The target was a MarR family transcriptional regulator from unclassified Hyphomicrobiales.

Target sequence: MEISDQERGILARIGSSYSIATWWIAQDCGFGGNSAKARNALRKLERRGFTEGVAASRSGRVFWWRLTQAGRAALVGGGDAAP

Starting binder sequence: MSDEERHERLLEILRKMIRMHLSGTGSDADQRALQEEFNRTLDGISDDYDLDPAEDFQEVLKEF

Predicted structure:
Amino acid sequence: MEISDQERGILARIGSSYSIATWWIAQDCGFGGNSAKARNALRKLERRGFTEGVAASRSGRVFWWRLTQAGRAALVGGGDAAP
Amino acid sequence: MSDEERHERLLEILRKMIRMHLSGTGSDADQRALQEEFNRTLDGISDDYDLDPAEDFQEVLKEF
């Protein structure tokens, strides 16, 4: 399963931190600060098992993202078939 | 503590987080402690308070 250049950039940015809010992804990963676009990309990666988002509050206004074990493996593996 | 005071506290926590990321300082424990404080403070703000944390982040980031 292939990971696009943008998706790889997102995984790398998440993996460089303990965990990271959507807005850093929006800022750093080609979304021009658009948090809605960044969240959509992060949710697609979550459905594929590469990222995990945790709500910061009961209101769900902020999510903290981290890599799953599969997401770390995909980043290191360089885009071969997903684990 | 009022919603306005909690909002001001959120902005200060954002400044600390940004300084930590940009300077490359701060252990995983330091980052986790700031995230937990952010979450507690955010949970204390009323749902109808006019708050946009993504916009606040962008405004605070301009300071750096």

All structures and outcomes below reflect a computational prediction of the interface, not a laboratory measurement.

The first candidate carried L42→F in binder helix 2, where leucine lay against target S57 and V62. Predicted binding was essentially unchanged, and the starting design remained the reference, the best design so far. The candidate could not be placed reliably on the target, so whether the larger ring fitted this site was uncertain.

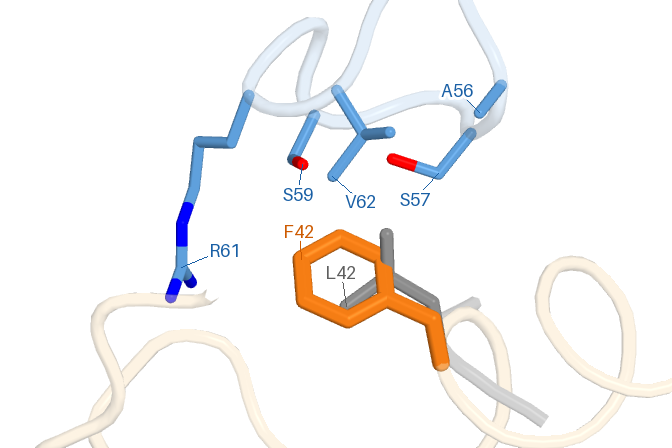
L42→F near target S57, R61 and V62, with the old side chain in gray, the new one in orange and target residues in blue. The close-ups each come from a single predicted structure, whose polar contacts are dashed; the description keeps to bonds found in a majority of the models.

P53→L replaced a helix 3 proline that touched target V62. The candidate scored about level with the reference and was not kept. Leucine still met V62, and binder S46, Y49 and L51 gained contacts with target R61, but these additions brought no evident benefit.

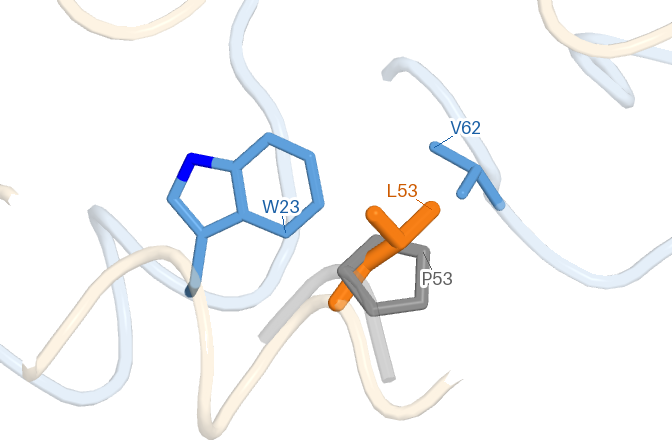
P53→L beside target W23 and V62.

F57→Y added a hydroxyl to the helix 3 ring that rested on target W23 and W24. Computed binding hardly moved, and the reference stood. Tyrosine retained both tryptophans, reached target Q27 and hydrogen-bonded to target D28. Other contacts were reshuffled, with binder F38 losing target W23 and V62, so gains and losses may have cancelled.

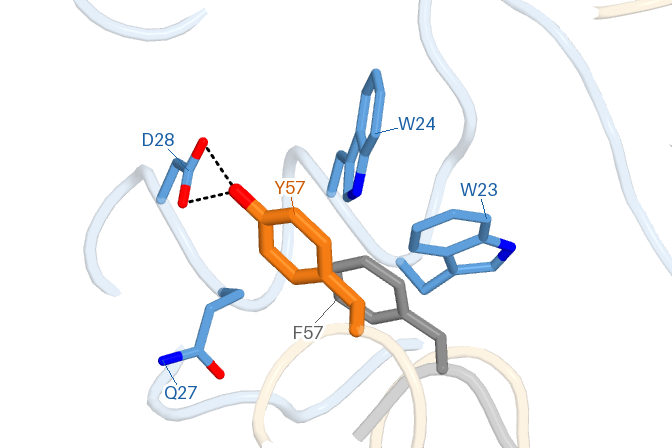
F57→Y with target W23, W24, Q27 and D28.

In helix 2, Q31→P removed a glutamine that lay against target Y18 and hydrogen-bonded to its backbone. Predicted binding was about the same, and the substitution was not adopted. Proline made no lasting target contact, and binder D28 also lost touch with Y18, suggesting that this patch contributed little in the starting design.

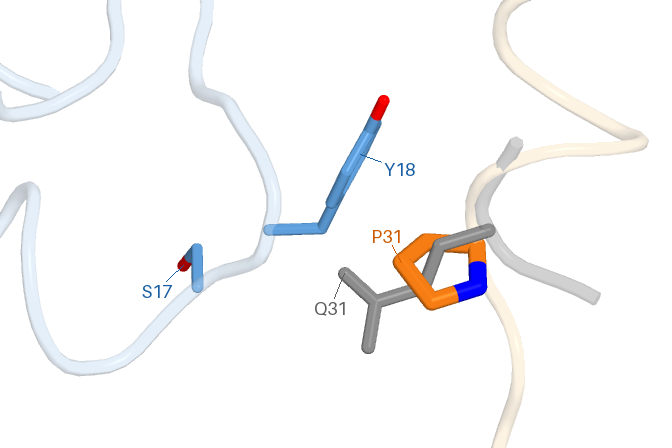
Q31→P near target S17 and Y18.

L42→D put a carboxylate in place of the leucine that contacted target S57 and V62. The modelled interaction got weaker, and leucine stayed. No dependable bound arrangement emerged. A short, charged side chain probably could not cover the nonpolar valine and would be costly to withdraw from water.

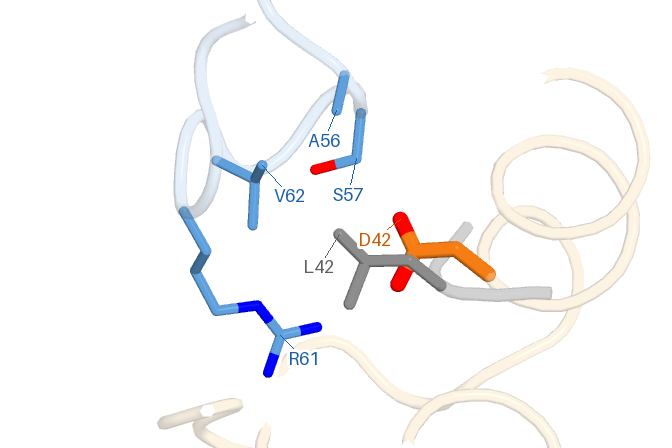
L42→D overlaid on the reference pose, with target S57, R61 and V62.

D28→F exchanged a helix 2 aspartate that touched target Y18 for an aromatic residue. Predicted binding improved, and this candidate became the reference. Phenylalanine covered target S17 as well as Y18, while binder L51 gained contact with target R61. A broad nonpolar ring was probably a better partner for the tyrosine than a small charged group.

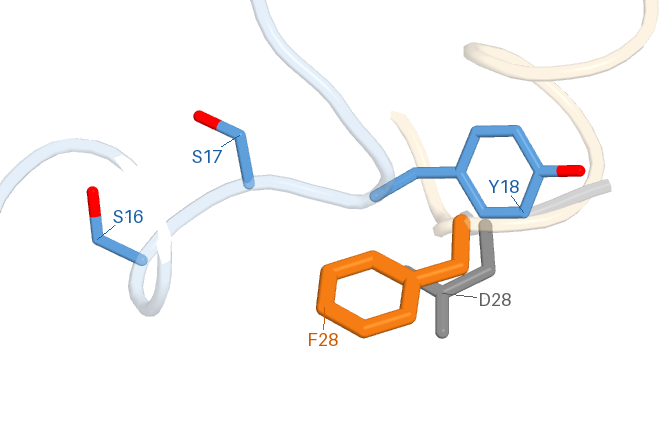
D28→F alongside target S16, S17 and Y18.

L14→M/R32→K altered a helix 1 leucine lying against target W23 and a helix 2 arginine lying against target Y18. The pair scored above the reference, and both substitutions were carried forward. Each new side chain kept the same partner, so the contacts did not explain the gain. Flexible methionine may have fitted the indole ring better, but this comparison could not separate the two effects.

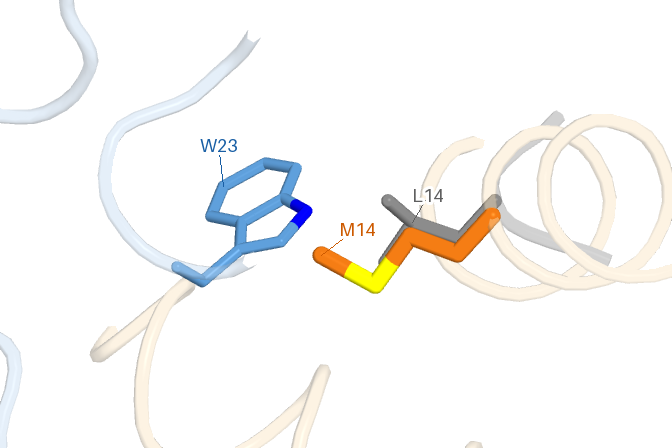
L14→M next to target W23.

N39→F replaced a helix 2 asparagine that touched target A56 and hydrogen-bonded to target W64. Computed binding went down sharply, and the substitution was discarded. The calculation gave no trustworthy placement of the binder. Phenylalanine could not supply the side-chain hydrogen bond, and its bulk probably crowded a site suited to a small amide.

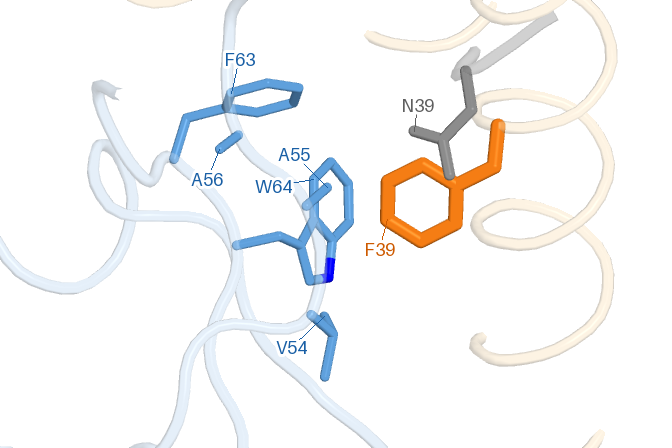
N39→F among target A55, A56, F63 and W64.

P53→L was tried again, now in a reference containing M14, F28 and K32, where the proline touched target W23 and V62. The calculation favored the candidate, which became the new reference. Leucine itself only grazed those residues, but binder F57 gained contact with target Q27. The benefit may have come from a small adjustment of helix 3, and the earlier neutral result suggested that it depended on the surrounding sequence.

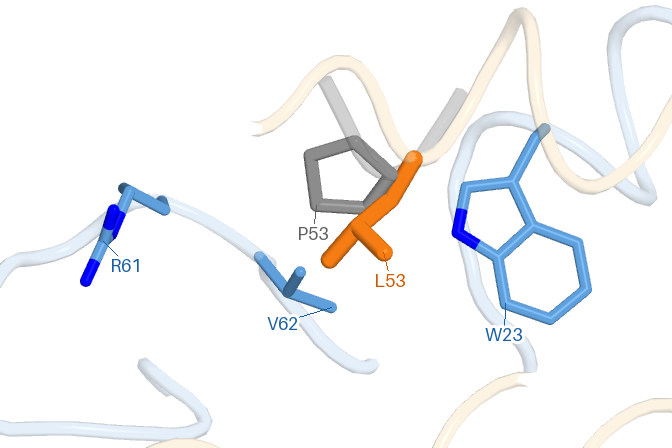
P53→L with target W23, R61 and V62.

M14→L restored the starting residue where methionine met target W23. Predicted binding was reduced, so methionine was retained. Leucine still reached W23, but the contact between binder F57 and target Q27 disappeared. This reversal isolated a contribution from M14 in the current sequence, perhaps because its unbranched chain let neighboring side chains settle around the tryptophan.

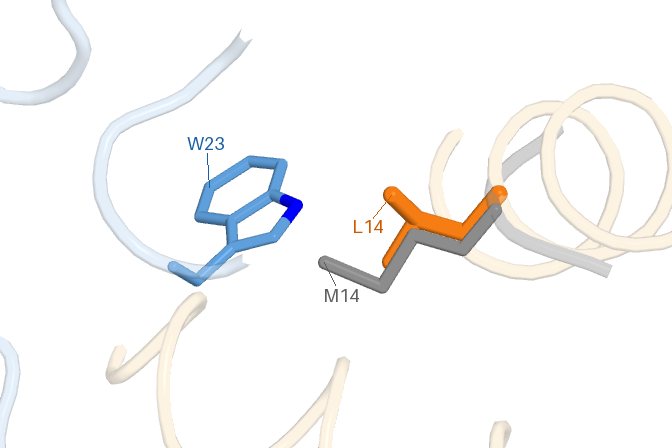
M14→L beside target W23.

Near the end of helix 3, L61→Y replaced a leucine that rested against target Q27. The modelled interaction got much stronger, and the candidate took over as the reference. Tyrosine hydrogen-bonded to target D28, its length and hydroxyl apparently suiting a carboxylate that leucine could not engage. Farther away, binder L42 and D43 gained backbone hydrogen bonds to target R61 and R58, respectively, while bonds from binder Y49 to target R61 and binder Q58 to target Q27 were lost. Part of the gain may therefore have come from a wider resettling.

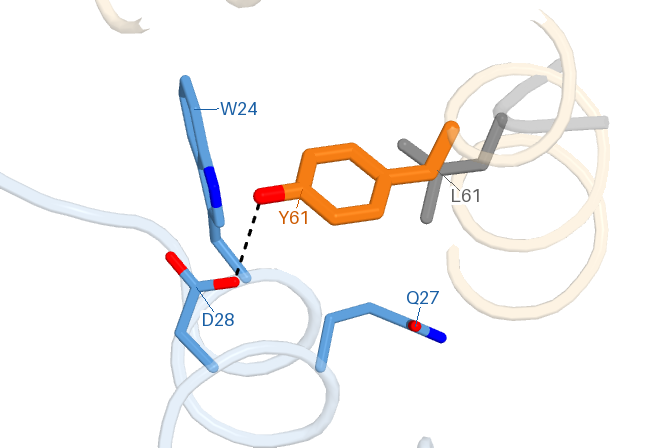
L61→Y near target W24, Q27 and D28.

K32→F/D47→Q changed the lysine beside target Y18 and a loop aspartate that formed a salt bridge with target R58. The candidate scored below the reference and was set aside. Phenylalanine maintained contact with Y18, whereas glutamine only brushed target R58 and R61. Loss of the charge pair was a plausible cause, although neither substitution was tested alone.

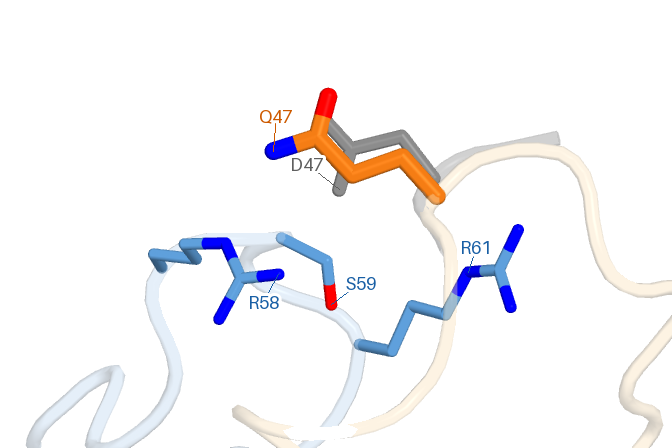
D47→Q with target R58, S59 and R61.

L42→Q introduced an amide where leucine contacted target S57, R61 and V62 and hydrogen-bonded through its backbone to R61. Predicted binding was greatly reduced, and the reference was kept. The binder's position on the target became uncertain. Together with the aspartate result, this suggested that the site needed a nonpolar side chain, since even an uncharged polar one of similar size fared poorly.

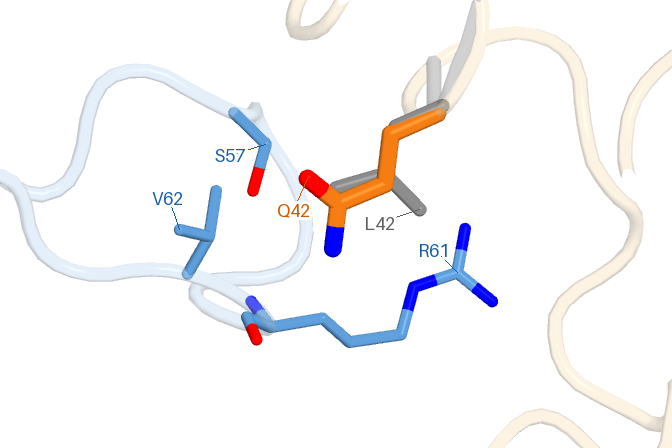
L42→Q superimposed on the reference pose, with target S57, R61 and V62.

Q31→S/Y61→E replaced the glutamine bonded to the backbone of target Y18 and the tyrosine bonded to target D28. The calculation strongly disfavored the pair, which was dropped. No reliable complex was available for reading contacts. Glutamate may have been repelled by target D28, and serine may have been too short to reach Y18, but their shares of the loss were unknown.

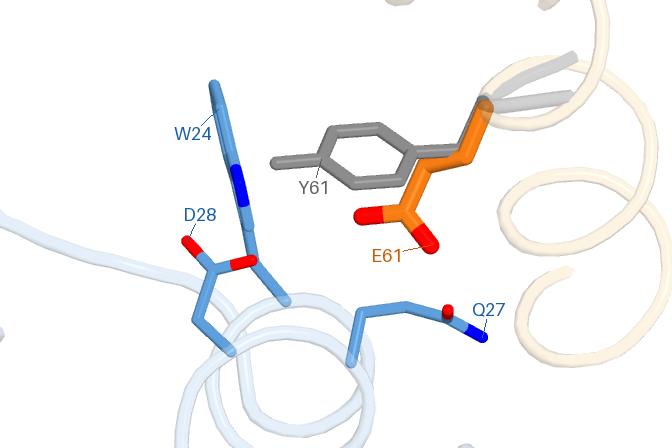
Y61→E overlaid on the reference pose, with target W24, Q27 and D28.

F57→M substituted a flexible chain for the ring spanning target W23, W24 and Q27. Computed binding went down, and phenylalanine stayed. Methionine reached both tryptophans but not Q27, and among other shifts, binder A54 and Q58 lost their contacts with target W23 and Q27, respectively. An aromatic ring probably supported this face of helix 3 better, consistent with the earlier tolerance of tyrosine.

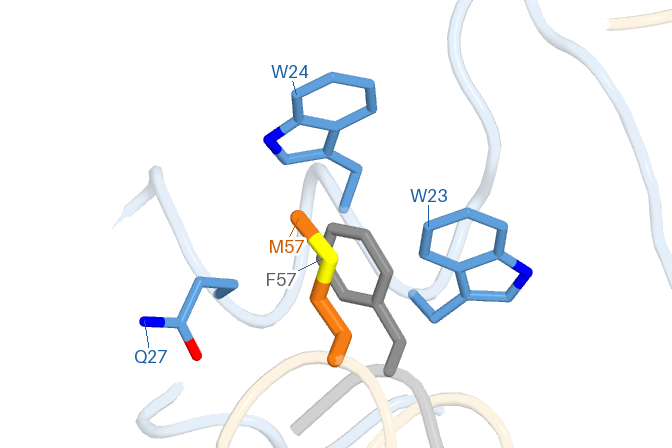
F57→M against target W23, W24 and Q27.

N39→E placed a longer, acidic residue where asparagine touched target A56 and W64 and hydrogen-bonded to the latter. The modelled interaction got much weaker, and asparagine was retained. Glutamate preserved both the A56 contact and the hydrogen bond, although it no longer lay against W64, and binder F28 lost target S16. These modest changes did not account for the size of the drop, which may have reflected the cost of partly burying a charge.

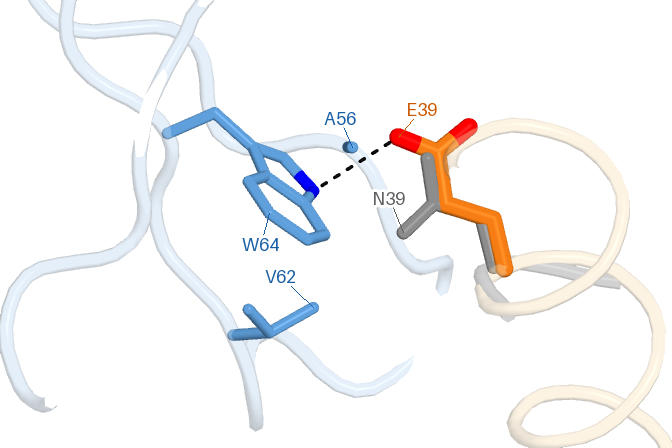
N39→E near target A56, V62 and W64.

Q31→L/D47→E removed the amide bonded to the backbone of target Y18 and lengthened the acidic side chain paired with target R58. This candidate scored far below the reference and was not kept. Leucine made only glancing contact with target S17 and Y18. Glutamate formed a backbone hydrogen bond to target R61 but no salt bridge, while binder L42 and I45 lost their backbone bonds to that arginine. Either substitution could have been responsible, though conserving the charge evidently did not conserve the loop's contacts.

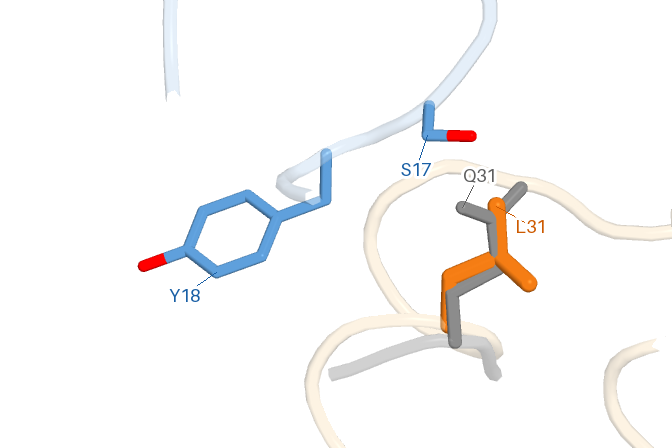
Q31→L beside target S17 and Y18.

L51→Y changed a loop leucine that lay against target R61. Predicted binding was effectively unchanged, and the reference stood. Tyrosine kept that contact and added side-chain and backbone hydrogen bonds to R61, but binder L42, I45 and S46 lost their backbone bonds to it. The arginine appeared to have exchanged partners without a net gain.

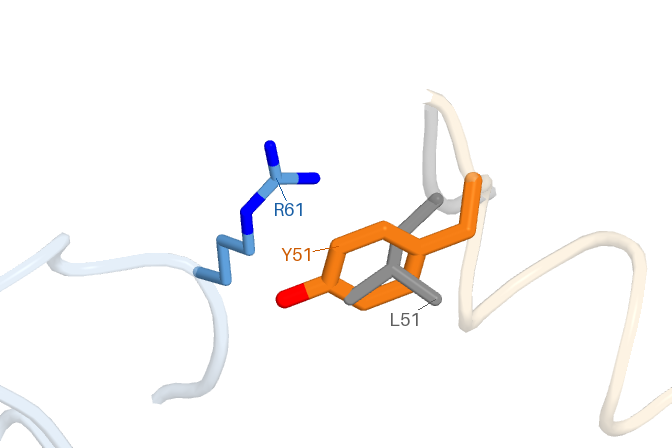
L51→Y next to target R61.

The best design overall carried L14→M/D28→F/R32→K/P53→L/L61→Y. Its predicted binding was greatly improved over the start, and its interface was modelled with confidence.

Final binder sequence: MSDEERHERLLEIMRKMIRMHLSGTGSFADQKALQEEFNRTLDGISDDYDLDLAEDFQEVYKEF

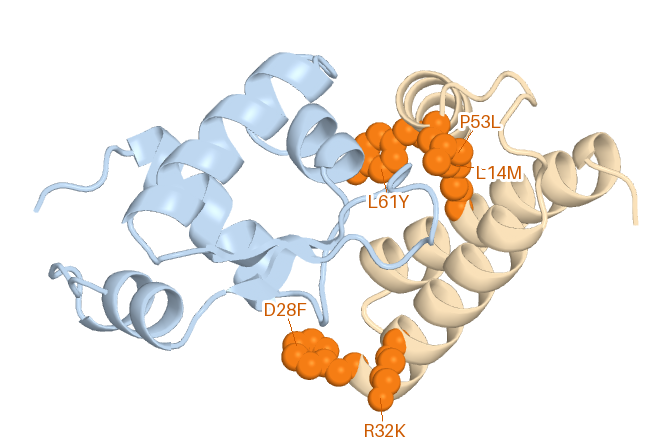
The final complex, with the target in pale blue, the binder in pale orange and side chains that differ from the start as orange spheres.

Taken together, the predictions favored nonpolar coverage of the target's aromatic residues. Binder M14, M17, I18, H21, F38, L53, A54 and F57 covered target W23 and W24, with methionine preferred to leucine at position 14 and an aromatic ring preferred to methionine at 57. Leucine at 53 helped only after other substitutions were in place. The calculation also favored phenylalanine at binder position 28 against target Y18, and a nonpolar residue such as leucine at 42 against target V62.

Among polar contacts, the predictions favored tyrosine at binder position 61 for target D28 and the small, neutral N39 for target W64. The best design also retained binder Q31 at the backbone of target Y18, Q35 at target S19 and D47 at target R58, although Q35 was never varied and the support for Q31 and D47 came only from paired substitutions. Changes to avoid, by these calculations, were polar or charged residues at binder position 42, bulky or acidic ones at 39 and, less certainly, an acid at 61 or loss of the salt bridge at 47. Extra hydrogen bonds alone did not ensure better predicted binding when existing contacts were displaced.